User: The target is a bacterial plasmid stabilization protein.

Target sequence: MKTVRSLRPAELEMLDAARYYELQAPALGADFLNRIDSAVQDIATHPAGWPVVRHNIRRRLVHRFPYALLYRVDPDEIVVLATLHLRRHPDYWIDRV

Starting binder sequence: MEELKRAYAREFVRRLEEAKRAGAISPEAARSLEKFIRLFRFFAAPYTSPESSLLLLELFEAMFRDLLRRAKEEHREARARQ

In silico complex, binder last:
């Protein structure tokens, strides 16, 4: 099982989203982060389990939230490039590759 | 800042263990809060930026406080119905 690492912009996107949801309702931000963790565990277990959307970048939806993890499978690790809100421009992250 | 992150983790553990010892939360809630502390440690890893670190501390403290409070309320209500 490969190690998963997140780029700093992806980390900030995760934490900003969690803060947003926690302001909406108690524990909703925590629920978001639990869903992120589940998605990361699924990716670590099945790195090729979700569709390639561009080049060698794959996208996995985050259950119950309008977000996806964009990730790349490298030889020694998996790199999460973005915690993408689904209504954002689909290519805003392309310079992170 | 890393010392502060470690102090937050220790305080989360202390508050959880106190609630467990007091019988104030269900075993299921305790496991959920333990998972939450692991999430905190994961996001507190040494390579987070200074901006991320401040956001992380404020956010996780607030979330932990609310989760623990709700766990105690749910357990109290469940026991009252018996």
């Amino acid at each position: 099982m490969k190690t998963v690492r997140s780029l700093r912009p992806a980390e900030l996107e995760m934490l900003d989203a969690a803060r947003y949801y926690e302001l909406q309702a108690p524990a909703l931000g925590a629920d978001f982060l639990n869903r992120i963790d589940s998605a990361v565990q699924d990716i670590a277990t099945h790195p090729a389990g979700w569709p390639v959307v561009r080049h060698n970048i794959r996208r996995r939806l985050v259950h119950r939230f309008p977000y996806a993890l964009l990730y790349r499978v490298d030889p020694d690790e998996i790199v999460v490039l973005a915690t993408l809100h689904l209504r954002r421009h689909p290519d805003y992250w392309i310079d992170r590759v | 800042m890393e010392e502060l992150k470690r102090a937050y983790a220790r305080e989360f553990v202390r508050r959880l263990e106190e609630a467990k010892r007091a019988g104030a939360i269900s075993p299921e809630a305790a496991r959920s809060l333990e998972k939450f502390i692991r999430l905190f440690r994961f996001f507190a890893a040494p390579y987070t930026s200074p901006e991320s670190s401040l956001l992380l501390l404020e956010l996780f403290e607030a979330m932990f406080r609310d989760l623990l409070r709700r766990a105690k309320e749910e357990h109290r209500e469940a026991r009252a119905r018996q």

All structures and binding effects discussed here are inferred by computation, not measured.

What happens when binder Leu55, in helix 3, changes to Glu?

Model: The mutant ranks far better than the starting binder. Leu55 rests against target Leu15, whereas Glu55 only grazes target Arg19. The binder shifts: its Lys35 forms a salt bridge with target Asp37, its Phe60 and Met63 reach target Leu15 and Leu33 respectively, and its Leu39 leaves target Asn34. The benefit may come more from this repositioning than from the glutamate's own contact. Glu55 becomes part of the parent sequence, the best design so far, on which each new mutant is built.

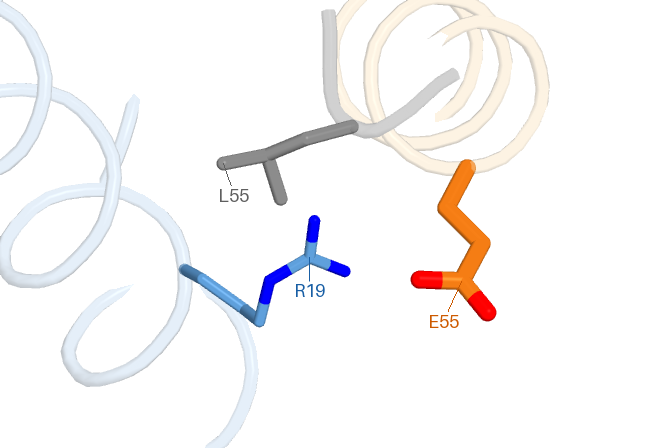
Binder Leu55 to Glu, with the old side chain in gray, the new one in orange and target Arg19 in blue. Throughout, dashed lines are the polar contacts of just the one model drawn; the text goes by what most predictions agree on, which may be fewer bonds.

User: What about binder Phe43 to Val, in helix 2?

Model: Predicted affinity falls. The phenylalanine ring spans target Glu11, Met14, Leu15 and Leu33, while valine reaches only Leu33, and the binder sits differently. Valine is probably too short to cover this largely hydrophobic patch, so Phe43 stays.

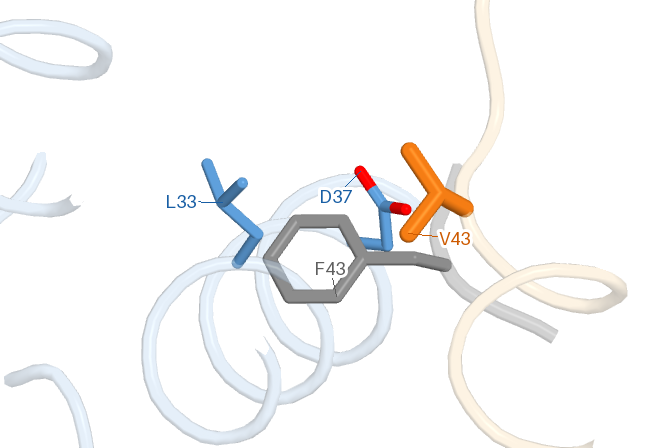
Binder Phe43 to Val, with target Leu33 and Asp37.

User: How does binder Thr48 to Asp fare, in the loop between helices 2 and 3?

Model: It comes out far behind in the prediction. Thr48 brushes target Arg8, and aspartate finds no lasting partner. The binder moves, making new contacts with target Leu33 and Asn34 but losing the salt bridge to target Asp37 and some packing on target Ala30 and Leu15. That rearrangement may be the cost, since the faint original contact hardly explains so large a drop.

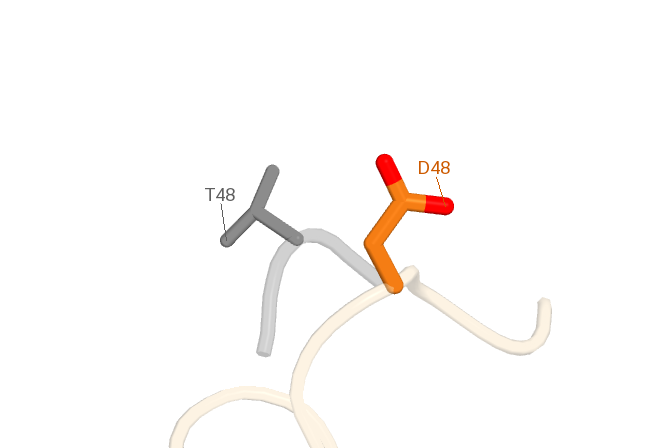
Binder Thr48 to Asp, with no target residue near enough to draw.

User: And binder Ala45 to Ile, in helix 2?

Model: This mutant is far inferior by the score. Neither alanine nor isoleucine touches the target consistently, yet the binder adopts a different placement. A bulky, beta-branched residue might disturb the end of the helix, but the contacts do not explain the result.

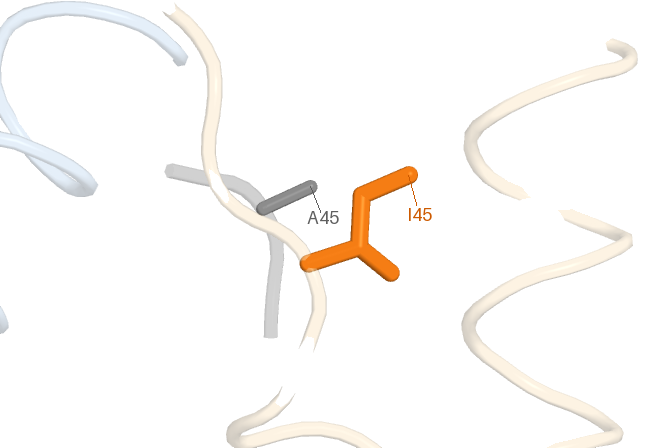
Binder Ala45 to Ile, with no target residue within drawing range.

User: What does binder Phe43 to Pro do?

Model: It ranks far worse than the parent sequence. The ring's contacts with target Glu11, Met14, Leu15 and Leu33 vanish, and proline merely skims target Asp37 in an altered binding arrangement. Proline also lacks the backbone NH that a helix uses for hydrogen bonding, so distortion of helix 2 may add to the lost packing.

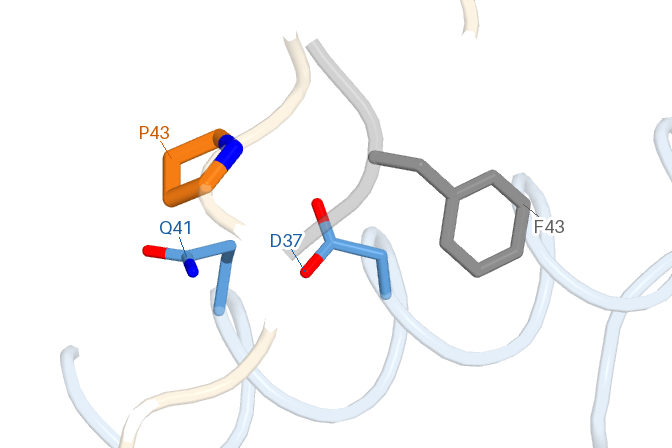
Binder Phe43 to Pro, with target Asp37 and Gln41.

User: Suppose Tyr47, in the binder's loop, changes to Asp.

Model: The mutant comes out behind in the prediction. Tyrosine makes only glancing contact with target Arg8, and aspartate forms a salt bridge with it. An exposed charge pair competes with water and often yields little, so it may not make up for removing the aromatic ring.

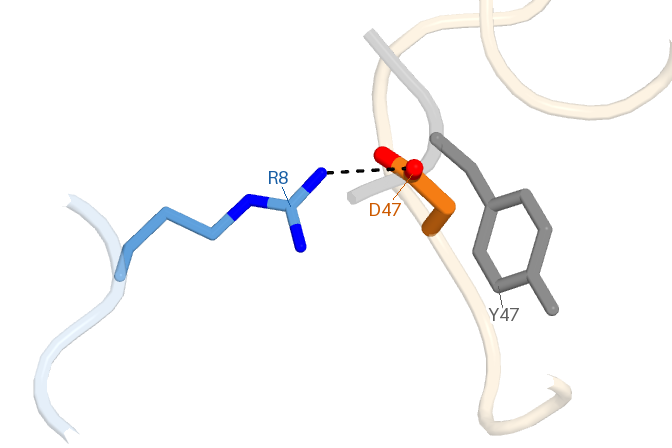
Binder Tyr47 to Asp, beside target Arg8.

User: How about binder Met63 to Leu, in helix 3?

Model: Predicted affinity falls sharply. Met63 lies against target Glu22, Gly29, Ala30 and Leu33. With leucine, the binder cannot be placed reliably, so there are no new contacts to compare. Perhaps the shorter, branched side chain fits poorly over the small glycine and alanine.

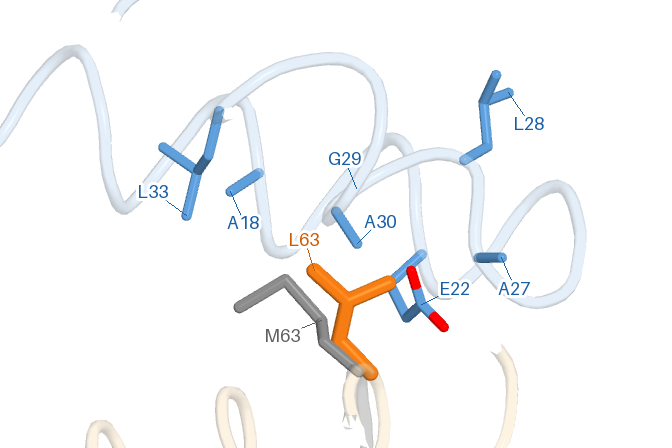
Binder Met63 to Leu, overlaid on the parent complex near target Glu22, Gly29, Ala30 and Leu33.

User: What follows from binder Leu56 to Trp, in the same helix?

Model: It ranks worse. Leu56 touches target Leu15, and tryptophan extends that contact to target Met14 and Leu33, but binder Lys35 loses its salt bridge with target Asp37. The large ring may compete for a patch that binder Phe43 already covers. The parent sequence still carries only Leu55 to Glu.

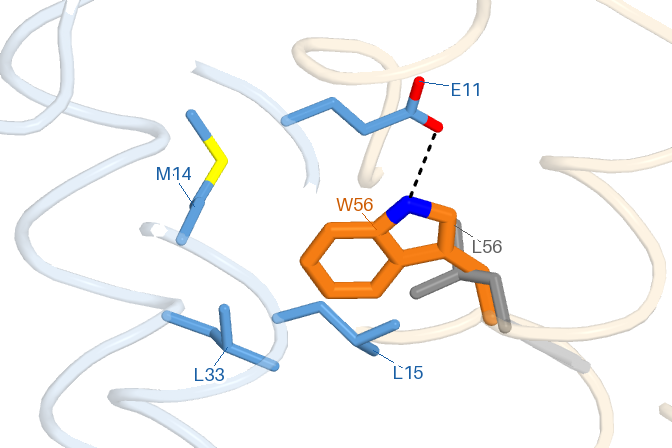
Binder Leu56 to Trp, with target Glu11, Met14, Leu15 and Leu33.

User: And binder Pro46 to Leu, at the end of helix 2?

Model: Predicted affinity rises. Proline scarcely reaches target Arg8 and Glu11. Leucine settles against Val4, Arg5 and Ser6 on a target strand, as well as target Met14, and makes a backbone hydrogen bond to Ser6. A larger hydrophobic side chain and a less constrained backbone plausibly let it engage the strand.

The binder also shifts. Its Phe42 meets target Asp37 and Val40, and its Leu39 regains target Asn34, while its Lys35 salt bridge breaks and its Phe43 draws away from target Met14 and Leu15. Leu46 joins the parent sequence.

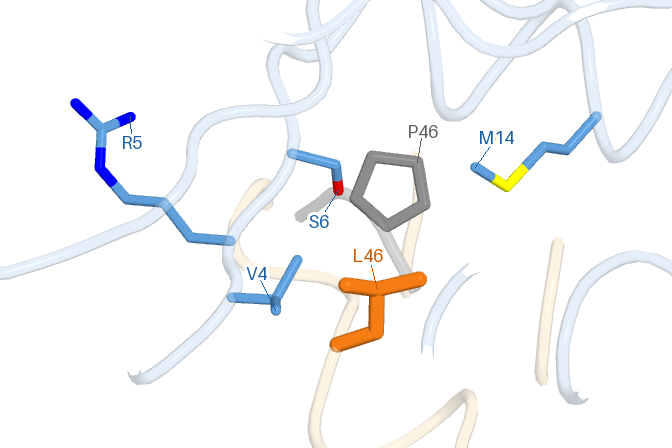
Binder Pro46 to Leu, with target Val4, Arg5, Ser6 and Met14.

User: What is the effect of binder Phe42 to Tyr, one turn back along that helix?

Model: The mutant is far inferior by the score. Phe42 contacts target Asp37 and Val40, but tyrosine keeps only Asp37. Binder Phe43 gains contact with that aspartate, while binder Leu46 loses its backbone hydrogen bond to target Ser6. The added hydroxyl may be hard to accommodate beside the nonpolar valine, with consequences that reach the strand.

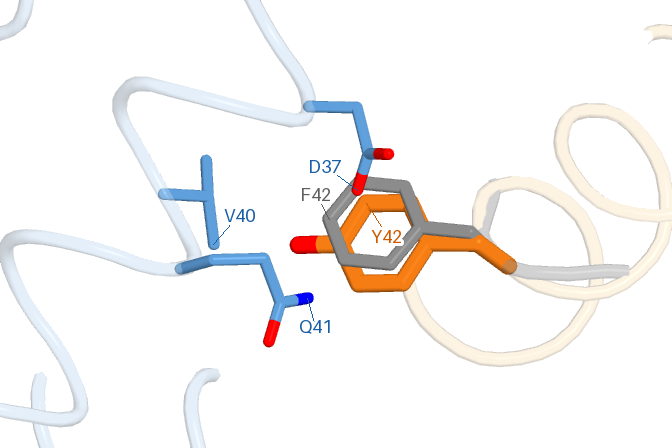
Binder Phe42 to Tyr, with target Asp37, Val40 and Gln41.

User: How does binder Tyr47 to Phe compare?

Model: It comes out ahead in the prediction. In the current parent sequence, Tyr47 lies on target Glu11, Met14 and Leu15 and hydrogen-bonds to the backbone of Glu11. Phenylalanine gives up that bond and retains the packing. This suggests that the ring does the useful work and the hydroxyl does not repay the cost of leaving water. Phe47 is carried forward.

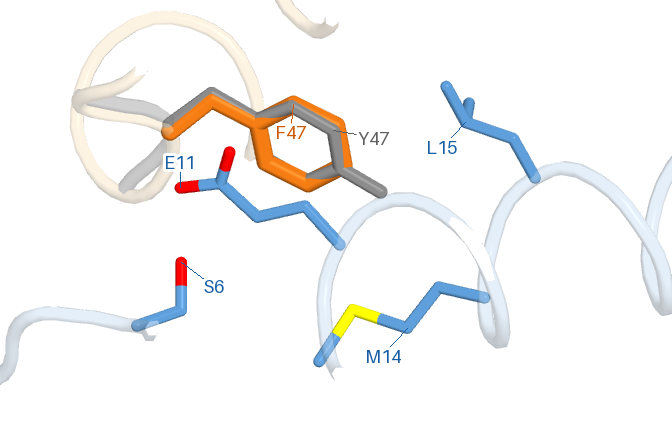
Binder Tyr47 to Phe, with target Ser6, Glu11, Met14 and Leu15.

User: What about binder Glu55 to Lys?

Model: The two rank about the same. Glu55 by now forms a salt bridge with target Arg19, whereas lysine leans on target Leu12. One contact may offset the other, and a negative charge does not appear essential here. The parent sequence keeps Glu55.

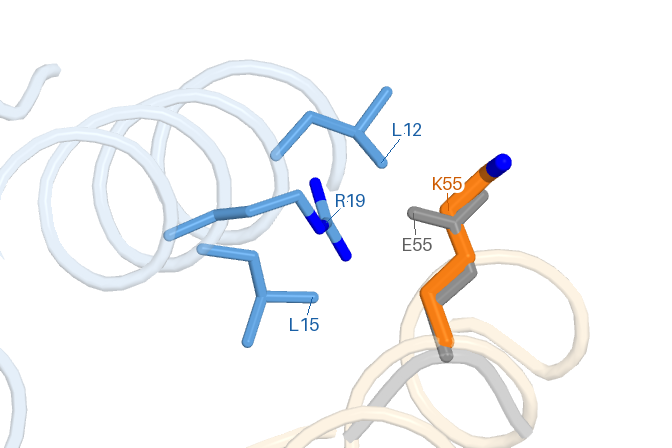
Binder Glu55 to Lys, with target Leu12, Leu15 and Arg19.

User: And Ser49 to Asp, in the binder's loop?

Model: Predicted affinity is essentially unchanged. Both residues sit against target Arg8 and make a backbone hydrogen bond to target Glu11. Aspartate adds a salt bridge with Arg8 but also brings its negative charge near Glu11, so attraction and repulsion may cancel. Ser49 remains.

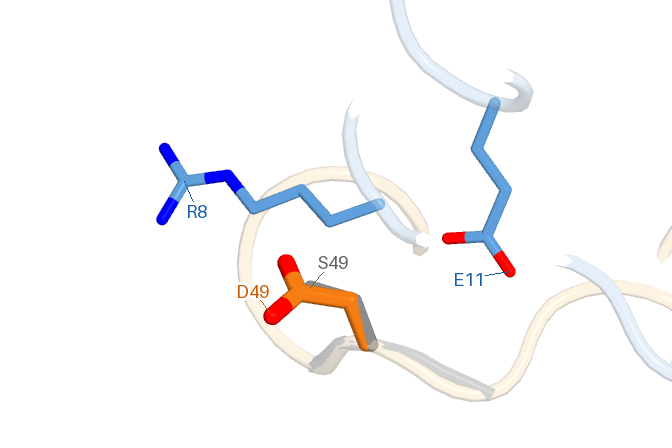
Binder Ser49 to Asp, with target Arg8 and Glu11.

User: Next to it, what does binder Thr48 to Ser do?

Model: It comes out about level in the prediction. Either residue hydrogen-bonds to the backbone of target Ser6 and uses its own backbone to bond with target Glu11. Serine preserves the hydroxyl, and threonine's extra methyl group seems to matter little. The change is not adopted.

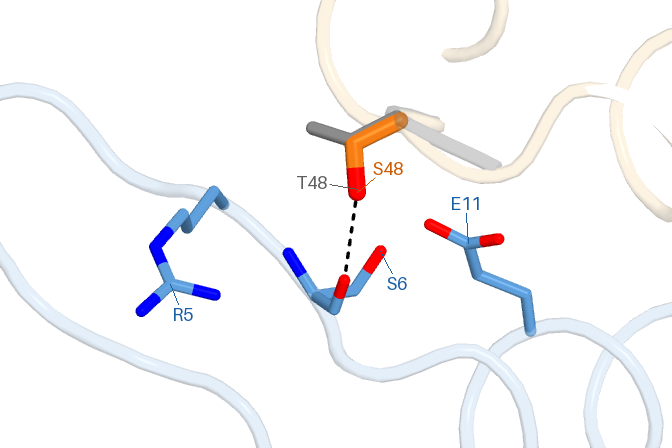
Binder Thr48 to Ser, with target Arg5, Ser6 and Glu11.

User: How does binder Phe47 to Thr turn out?

Model: By the score, it is inferior to the parent sequence. Threonine still touches target Glu11 but lacks the ring's reach to target Met14 and Leu15. Elsewhere, binder Ser49 gains a hydrogen bond to target Glu11, binder Glu51 meets target Leu12, and binder Glu55 approaches the like-charged target Asp16. Lost hydrophobic coverage is the likeliest cause, perhaps compounded by that repulsion.

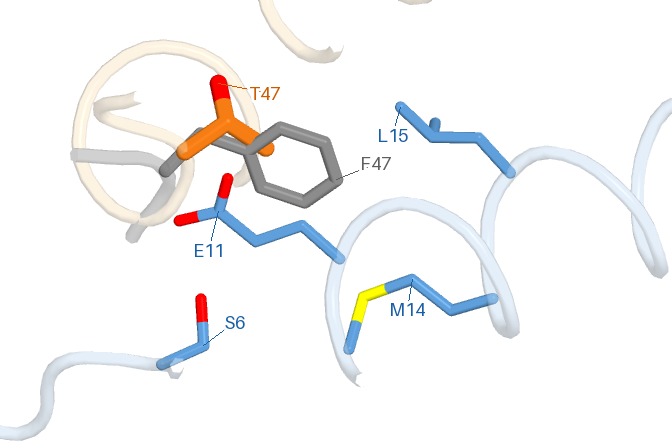
Binder Phe47 to Thr, with target Ser6, Glu11, Met14 and Leu15.

User: What happens with binder Met63 to Phe?

Model: It roughly ties with the parent sequence by the score. Met63 now contacts target Glu22 and Ala30. Phenylalanine keeps these and adds target Ala18 and Gly29, while binder Leu59 picks up target Leu15. The ring may supply a reach that leucine lacks at position 63, but the wider contact brings no clear predicted gain, and Met63 stays.

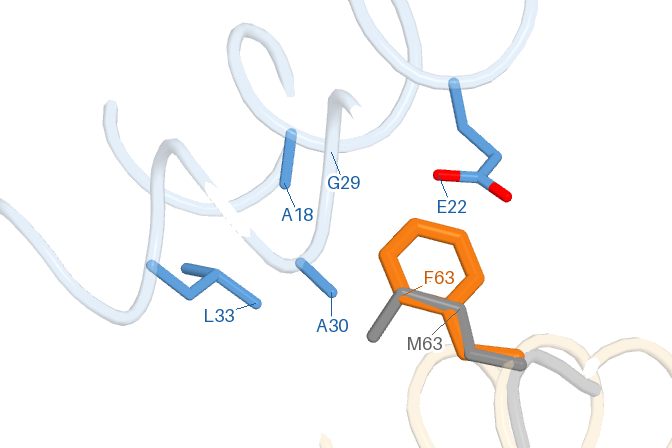
Binder Met63 to Phe, with target Ala18, Glu22, Gly29, Ala30 and Leu33.

User: And binder Phe43 to His?

Model: This mutant ranks worse. In the present parent sequence, Phe43 nestles among target Met14, Leu33 and Ile36. Histidine retains Leu33 and Ile36 and hydrogen-bonds to the Leu33 backbone, but loses Met14. A smaller, more polar ring probably suits this hydrophobic surface less well, in keeping with the results for valine and proline.

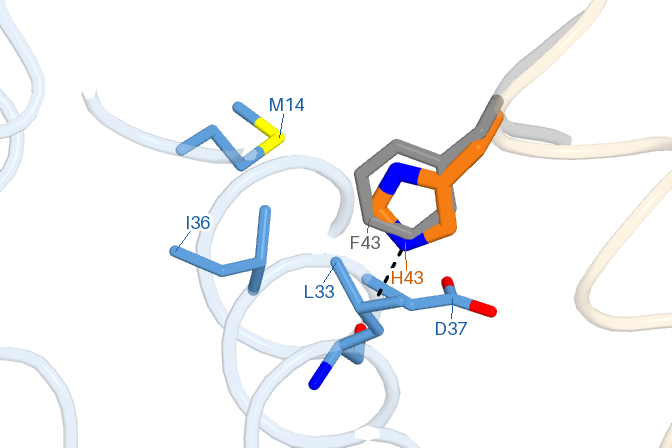
Binder Phe43 to His, with target Met14, Leu33, Ile36 and Asp37.

User: Which design ranks best overall?

Model: It is the binder combining Leu55 to Glu, Pro46 to Leu and Tyr47 to Phe. It ranks far better than the starting sequence, and its interface is predicted with confidence.

Final binder sequence: MEELKRAYAREFVRRLEEAKRAGAISPEAARSLEKFIRLFRFFAALFTSPESSLELLELFEAMFRDLLRRAKEEHREARARQ

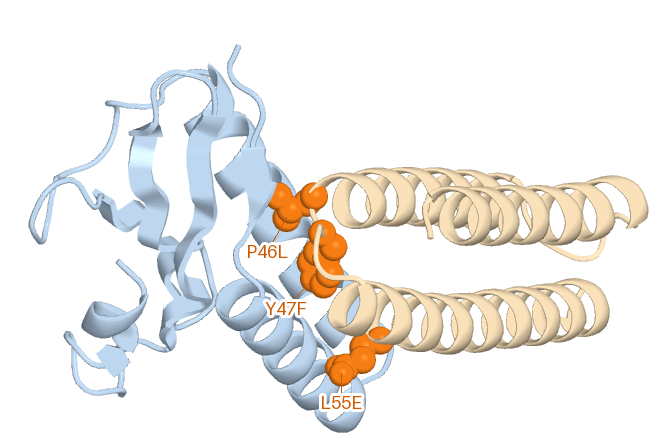
The whole final complex, with the target in pale blue, the binder in pale orange and the side chains that differ from the start as orange spheres.

User: What does this target want from a binder?

Model: The predictions favor large nonpolar side chains on binder helix 2 and the loop after it. Binder Phe42 covers target Asp37 and Val40, Phe43 covers target Met14, Leu33 and Ile36, and Phe47 covers target Glu11, Met14 and Leu15. Leucine is preferred to proline at binder position 46, where it engages the target strand from Val4 to Ser6.

Polar contacts border this core. Threonine or serine at binder position 48 bonds to target Ser6, and the backbone at binder positions 48 and 49 bonds to target Glu11. In helix 3, binder Glu51 and Glu55 pair with target Arg8 and Arg19 respectively. Position 55 seems to suit a long, charged residue of either sign, while position 63 accepts methionine or phenylalanine against target Glu22 and Ala30.

The predictions disfavor smaller or more polar replacements for binder Phe43 and Phe47, a hydroxyl on the ring at 42 or 47, and proline at 43. Ile45, Asp48, Trp56 and Leu63 also rank poorly in the binder, though each is tested only before Leu46 is introduced. Overall, the modelled interface favors keeping the aromatic packing over trading it for an extra hydrogen bond or salt bridge.